User: The target is a short-chain dehydrogenase.
Target sequence: MVARGEGAFIVTASAAGLLNIVETAPYGVTKHAAVAYAEWLRIGYGRRGVRVSCLCPQGVATAMTAGGAGSAEVDGMLTPAQVAGDVVAALRDETFLILPHPEVLEYLRGKTANYDRWLGGMQKLYSKQVLGQ
Starting binder sequence: NDDELLKILLKDQEINRAIIKQINPNAPDPEPIYYQLSVGPDGFTIYPEVYLTKDLKGRDVIIISFFARPV

In silico complex, binder last:
């Protein structure tokens, strides 16, 4: 792949890799690691003819989420086929960050604009969703 | 919460299988390759799950998910 200057890396991460979640640490940490890895691949290989994209879906309807997905339902559920279509388009267009829910980008701008305020909002979400308050 | 972690893992696998199918509908479904990355002795282990496939022009496509198990 690299030796021929062709091919692609697609890293399937999550919106939780950009915005975290309040329910559990291993998922958010793992998905942040996935985003970091995709960025590292793009930095190292992206100018050597290798396409690198990072998929960060939020709510995706699967057989296991048919009863709802909690906070993932905030911006609507997508099917795996809809998400895969976004990936195929990103491969064609050489887009790195694939956001099937475009609202994720605006949330990320809010996070980085004021980290402490964003964490305050996440603490309120934690109280509501985890502590039942 | 192991039940929610299982749902998330299966979701990623379904997405990855859909990507493979749309990249090359005639390609056989690859078996994933698993690796292990430990995050400290008392933390958790990250498992990269890797699919190797090709597009319709025969170019390599590598799809990677990360999932975790508590120690």
């Amino acid at each position: 792949m690299v030796a021929r200057g062709e091919g692609a890396f697609i890293v399937t991460a999550s919106a939780a890799g950009l915005l975290n979640i309040v329910e559990t640490a291993p998922y958010g940490v793992t998905k942040h690691a996935a985003v970091a890895y995709a960025e590292w691949l793009r930095i190292g290989y992206g100018r050597r003819g290798v396409r690198v994209s990072c998929l960060c879906p939020q709510g995706v309807a699967t057989a296991m989420t048919a009863g709802g997905a909690g906070s993932a339902e905030v911006d609507g559920m997508l099917t795996p086929a809809q998400v895969a279509g976004d990936v195929v388009a990103a491969l064609r267009d050489e887009t790195f960050l694939i956001l099937p829910h475009p609202e994720v980008l605006e949330y990320l701008r809010g996070k980085t604009a004021n980290y402490d305020r964003w964490l305050g909002g996440m603490q309120k979400l934690y109280s509501k969703q985890v502590l039942g308050q | 919460n192991d039940d929610e972690l299982l749902k998330i893992l299966l979701k990623d696998q379904e997405i990855n299988r859909a990507i493979i199918k749309q990249i090359n509908p005639n390609a056989p479904d690859p078996e994933p390759i698993y690796y292990q990355l430990s995050v400290g002795p008392d933390g958790f282990t990250i498992y990269p799950e890797v699919y190797l496939t090709k597009d319709l022009k025969g170019r390599d496509v590598i799809i990677i998910s990360f999932f975790a198990r508590p120690v």
Every structure and binding outcome here is calculated, and none has been measured. The first mutant carries two mutations in the binder, D42→P and I46→M. D42 is in a loop and touches nothing steady on the target. I46, on strand 2, sits against the target's T30. How does the pair fare against the starting design?

Model: The mutant is predicted to bind more tightly, so both mutations enter the template, the best design so far. M46 keeps T30 and adds the target's A33, while P42 still touches nothing. Methionine's longer, flexible, apolar side chain probably suits this spot, but the two mutations came together, so neither can be credited alone.

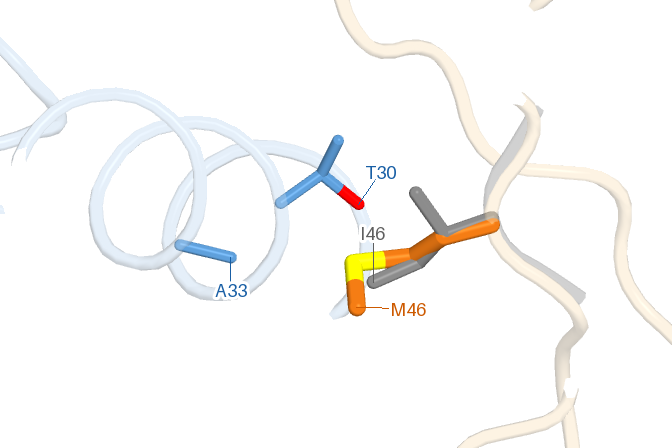
I46→M on the binder, with the old side chain in gray, the new one in orange and the target's T30 and A33 in blue. The close-ups each come from a single predicted structure, whose polar contacts are dashed; the description keeps to bonds found in a majority of the models.

User: Next, F44→E and D60→I. What do the old residues do?

Model: F44, on strand 2, lies against the target's P26 and V29. D60, on strand 3, touches M1, forms a salt bridge with R4 and pairs backbone to backbone with A8. With both replaced, predicted affinity falls, and the template stays as it was. E44 has no steady contact. I60 keeps M1 and the backbone pairing but loses the salt bridge. A charged residue probably suits the apolar P26 and V29 poorly, and isoleucine cannot pair with R4's charge. How much each change matters is not separable here.

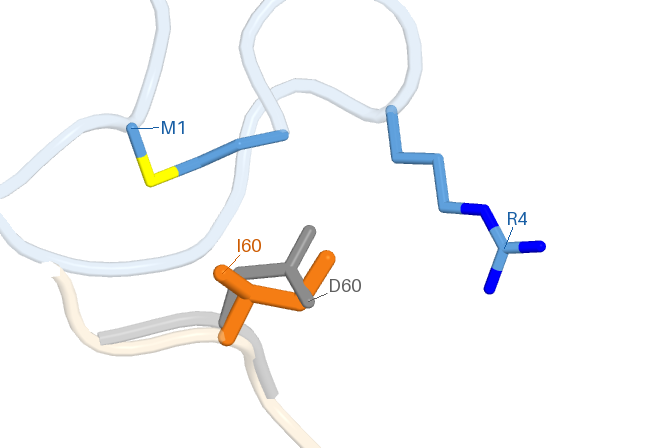
D60→I on the binder, with the target's M1 and R4.

User: What about S65→T on strand 3? The serine has only a slight contact with the target's T12.

Model: Predicted affinity stays about level, and the mutation is not carried forward. T65 does gain a hydrogen bond to T12, but F44 loses V29 and E14 loses its hydrogen bond to the backbone of A63. Those losses may offset the gain.

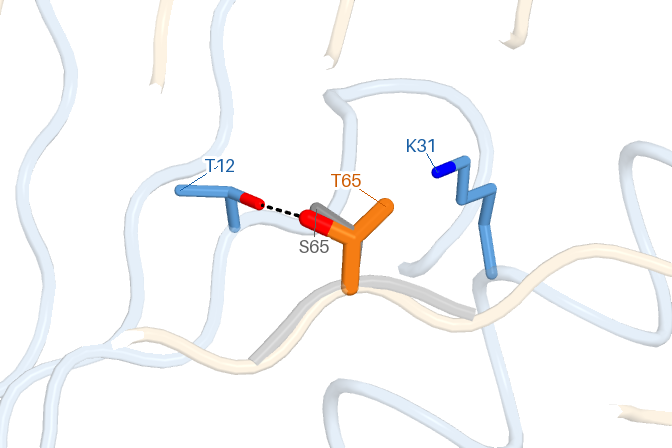
S65→T on the binder, with the target's T12 and K31.

User: Now F66→P, also on strand 3. In the template, F66 rests against the target's A34 and Y37. Does proline change the prediction?

Model: Hardly at all: this mutant is predicted to bind about as well as the template, which is kept. P66 holds A34, gives up Y37 and meets V11. Both side chains are apolar, which may be why the smaller one is tolerated beside these residues.

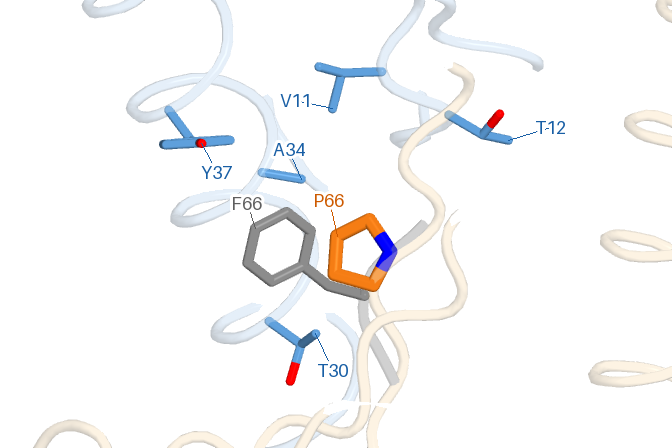
F66→P on the binder, with the target's V11, T12, T30, A34 and Y37.

User: Back to position 46, where M46 touches the target's T30 and A33. How does M46→F compare?

Model: The two come out nearly even in predicted affinity, so methionine stays. F46 reaches the same T30 and A33. This part of the target seems to accept either a flexible or an aromatic apolar side chain, provided it is large enough to cover both residues.

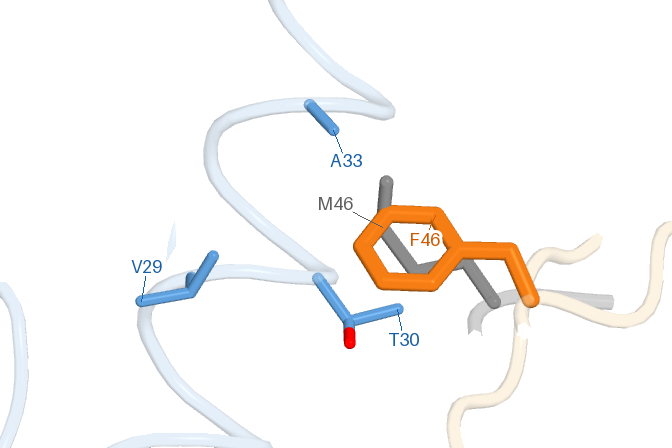
M46→F on the binder, with the target's V29, T30 and A33.

User: The next mutation is E14→D on helix 1. E14 lies against the target's T62, and its side chain hydrogen-bonds to the backbone of A63. What does the shorter acid do?

Model: It leaves predicted affinity about where it was, and the template does not change. D14 loses both contacts and comes only lightly near P80. Its side chain is one carbon shorter, which probably explains the lost reach. The level outcome suggests that the contacts with T62 and A63 contribute little to the prediction.

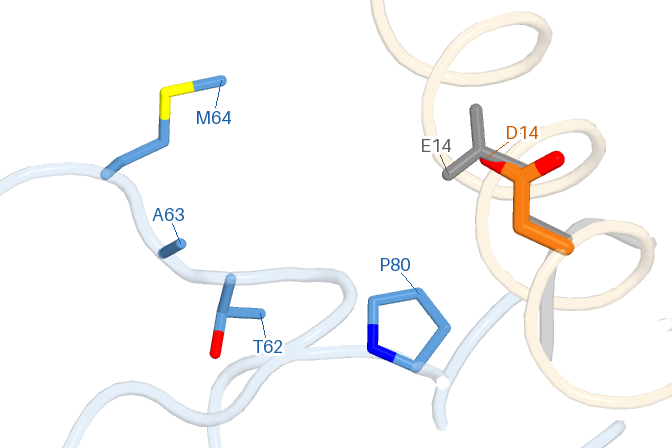
E14→D on the binder, with the target's T62, A63, M64 and P80.

User: I8→K puts a charge on helix 1, where I8 rests against the target's Y27. Does that help or hurt?

Model: The lysine mutant is predicted to bind more tightly, and K8 joins the template. It still touches Y27, so the contact list alone does not explain the gain. One plausible reason is that lysine's carbon chain can lie along the tyrosine while its charged end stays in water. Elsewhere, A68 picks up P26 and E14 loses its hydrogen bond to A63.

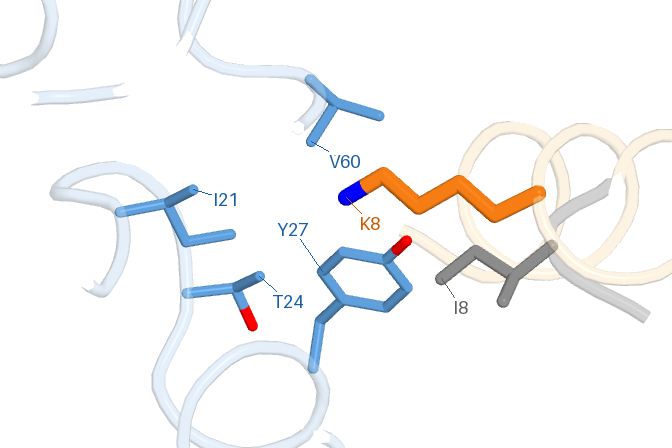
I8→K on the binder, with the target's I21, T24, Y27 and V60.

User: Would arginine do better there? This mutant has K8→R together with V61→A. K8 touches the target's Y27, and V61, on strand 3, lies lightly near A8 and I10.

Model: No clear difference is predicted, and the template keeps K8 and V61. R8 still meets Y27, while A61 keeps only a light contact with A8. Arginine is also long and positively charged, so a similar result at position 8 would make sense, though the second mutation blurs the comparison.

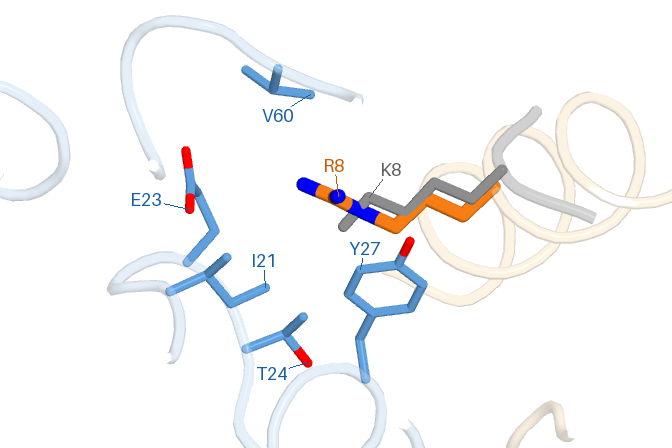
K8→R on the binder, with the target's I21, E23, T24, Y27 and V60.

User: L5→R is also on helix 1. L5 sits against the target's Y27. What happens without the leucine?

Model: Predicted affinity barely moves, and L5 is retained. R5 makes no steady contact with the target. The lost leucine contact therefore seems to count for little in the prediction, perhaps because K8 still covers Y27.

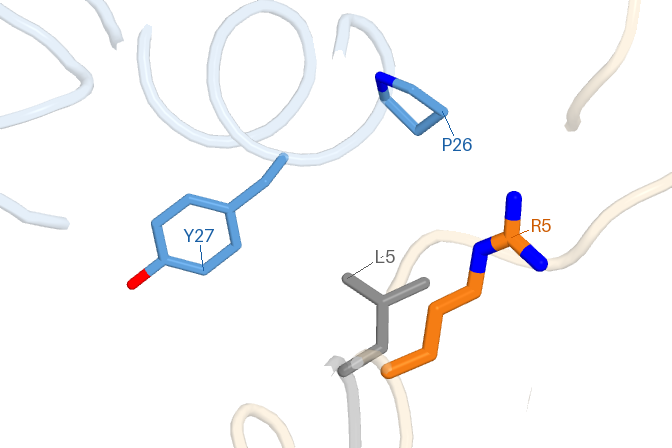
L5→R on the binder, with the target's P26 and Y27.

User: Two mutations again: K11→R on helix 1 and F44→Y on strand 2. K11 is only loosely near the target's D75, and F44 touches P26 and V29.

Model: The double mutant is predicted to bind about as tightly as the template, so neither mutation is adopted. R11 hydrogen-bonds to the target's Y27 and also meets V60 and T62. Y44 keeps P26 but not V29. The new contacts bring no predicted gain, and the contacts do not show why.

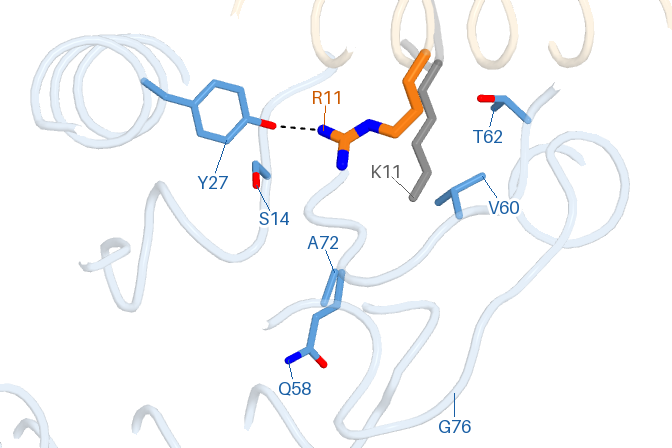
K11→R on the binder, with the target's S14, Y27, Q58, V60, T62, A72 and G76.

User: A68→H is near the end of strand 3. The alanine touches the target's P26. Does a larger ring pay off?

Model: Not according to the prediction, which stays level, and A68 remains. H68 keeps P26 and adds Y27, as its greater size would allow, but the extra contact does not show up as tighter predicted binding.

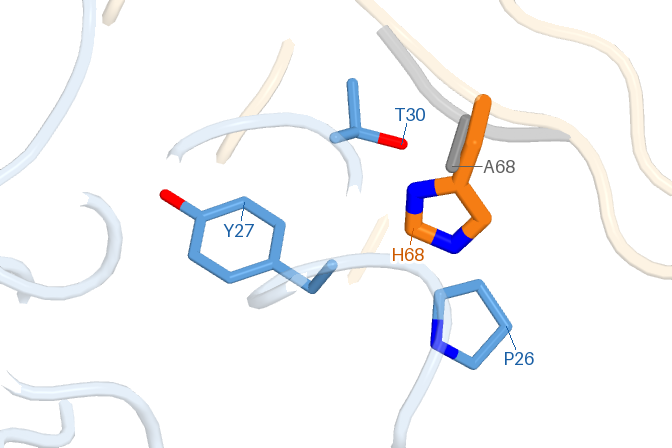
A68→H on the binder, with the target's P26, Y27 and T30.

User: The next mutant enlarges two residues, with A18→V on helix 1 and I63→W on strand 3. A18 sits against the target's P80, and I63 against I10.

Model: This mutant is predicted to bind more weakly, and the template stands. V18 still touches P80. W63 keeps I10, meets V87 and gains a hydrogen bond to T12. Meanwhile, the helix loses contacts: I19 with V87, I23 with L91, and Q22 with the backbone of G85. The added bulk may push the helix away from that part of the target, but which mutation is responsible cannot be told.

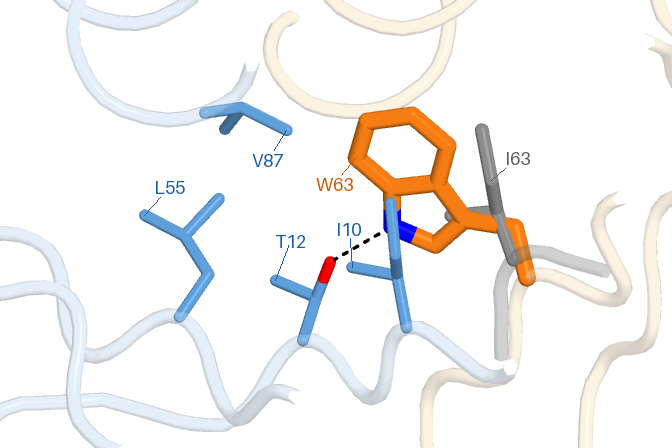
I63→W on the binder, with the target's I10, T12, L55 and V87.

User: What about P48→M on strand 2, where the proline touches nothing steady on the target?

Model: Predicted affinity rises, and M48 is carried forward. It now lies against the target's Y37, while V61 gains I10 and F66 gains A33. A long apolar side chain likely suits the tyrosine's ring, and because this mutation was made alone, the predicted gain belongs to it.

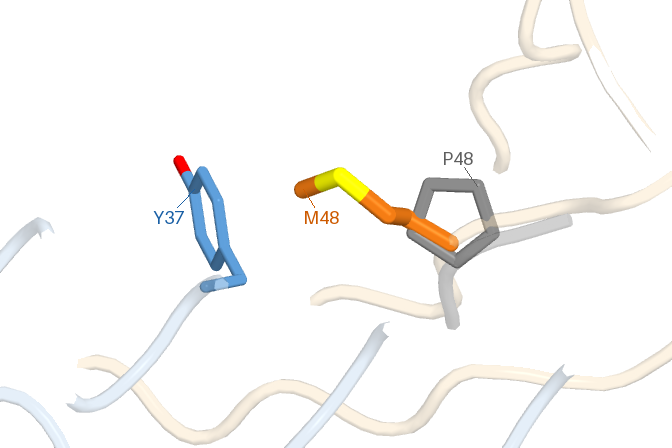
P48→M on the binder, with the target's Y37.

User: G40→A is in the loop before strand 2. G40 has no steady target contact. Is there any effect?

Model: None to speak of: predicted affinity is about the same, and G40 stays. A40 touches nothing on the target either, which fits the flat result.

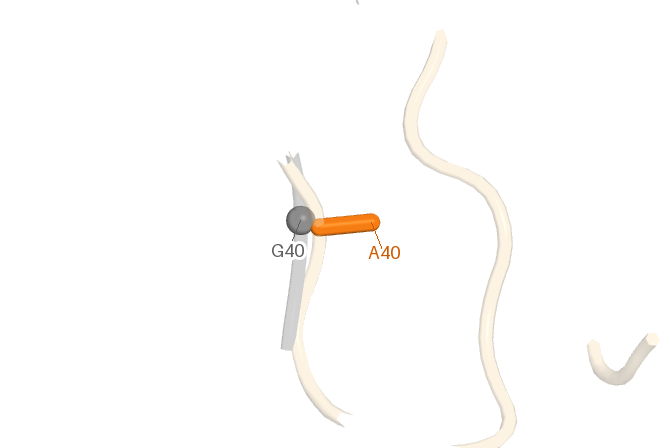
G40→A on the binder, with no target residue close enough to be drawn.

User: Now G40→A is joined by F44→Y. In the current template, F44 touches the target's P26, and G40 still touches nothing.

Model: The pair is predicted to match the template without surpassing it, so both original residues stay. Y44 keeps P26, and A40 remains out of contact. Tyrosine retains an aromatic ring, which may be what matters next to this proline.

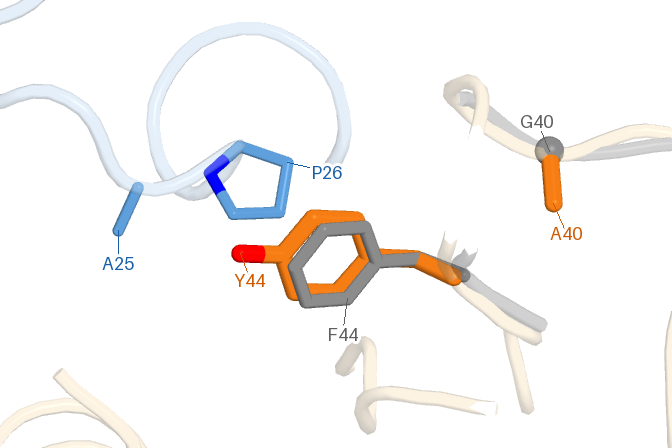
G40→A and F44→Y on the binder, with the target's A25 and P26.

User: This mutant has Q22→D on helix 1 and R69→K on strand 3. The Q22 side chain hydrogen-bonds to the backbone of the target's A81 and G85 and lies against A84. R69 has no steady contact.

Model: Weaker binding is predicted, and the template is unchanged. D22 loses all three of those contacts and touches V88 instead, while K69 is as contact-free as R69 was. Aspartate is shorter and negatively charged, so it probably cannot replace glutamine here. The contacts point to position 22, though the mutations were not tested apart.

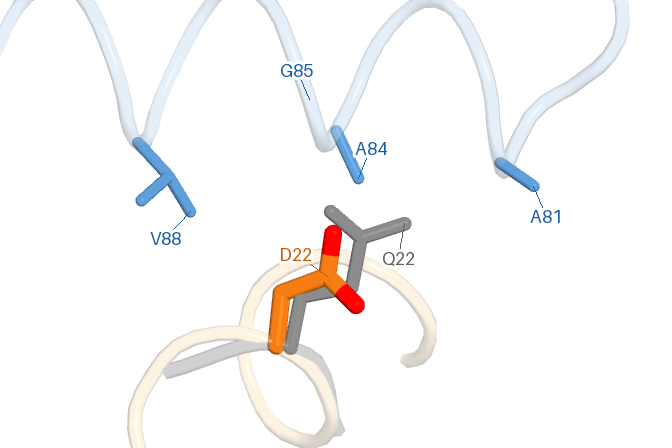
Q22→D on the binder, with the target's A81, A84, G85 and V88.

User: Which design comes out on top, then?

Model: It is the template with P42, M46, K8 and M48, and it is predicted to bind far more tightly than the starting design.
Final binder sequence: NDDELLKKLLKDQEINRAIIKQINPNAPDPEPIYYQLSVGPPGFTMYMEVYLTKDLKGRDVIIISFFARPV

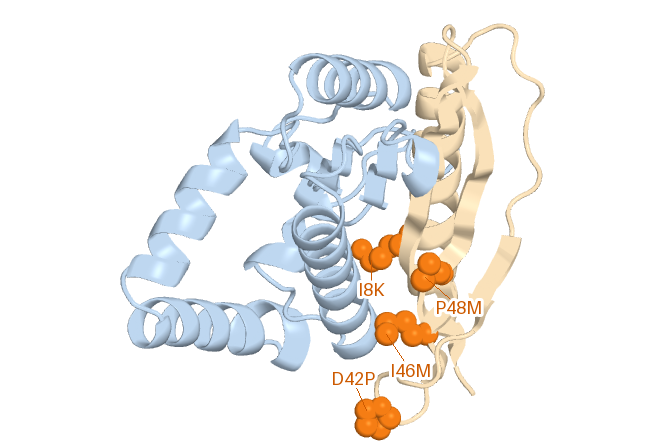
The whole final complex, with the target in pale blue, the binder in pale orange and the side chains that differ from the start as orange spheres.

User: What does this target want from a binder?

Model: The predictions favor a strand 2 that presents apolar side chains. Position 48 wants a long one such as methionine against the target's Y37, the clearest lesson because it was tested alone. Position 46 does equally well with methionine or phenylalanine over T30 and A33. Position 44 appears to want an aromatic ring against P26. Glutamate there coincided with weaker predicted binding, but D60→I was present too.

On helix 1, position 8 favors lysine over isoleucine beside Y27, and arginine looks comparable. Position 22 is best left as glutamine, which can reach the backbone of A81 and G85; the evidence against aspartate is suggestive, since R69→K came with it.

On strand 3, the backbone pairing of D60, I62 and I64 with the target's A8, I10 and T12 runs through the final interface, though no mutation tested it directly. Keeping D60 is prudent, and so is avoiding tryptophan at 63 together with valine at 18.

Positions 5, 11, 14, 40, 65, 66 and 68 tolerated the changes tried. Several of those mutations added contacts with no predicted benefit, so a new contact alone is a poor guide. It matters more that the rest of the interface stays in place.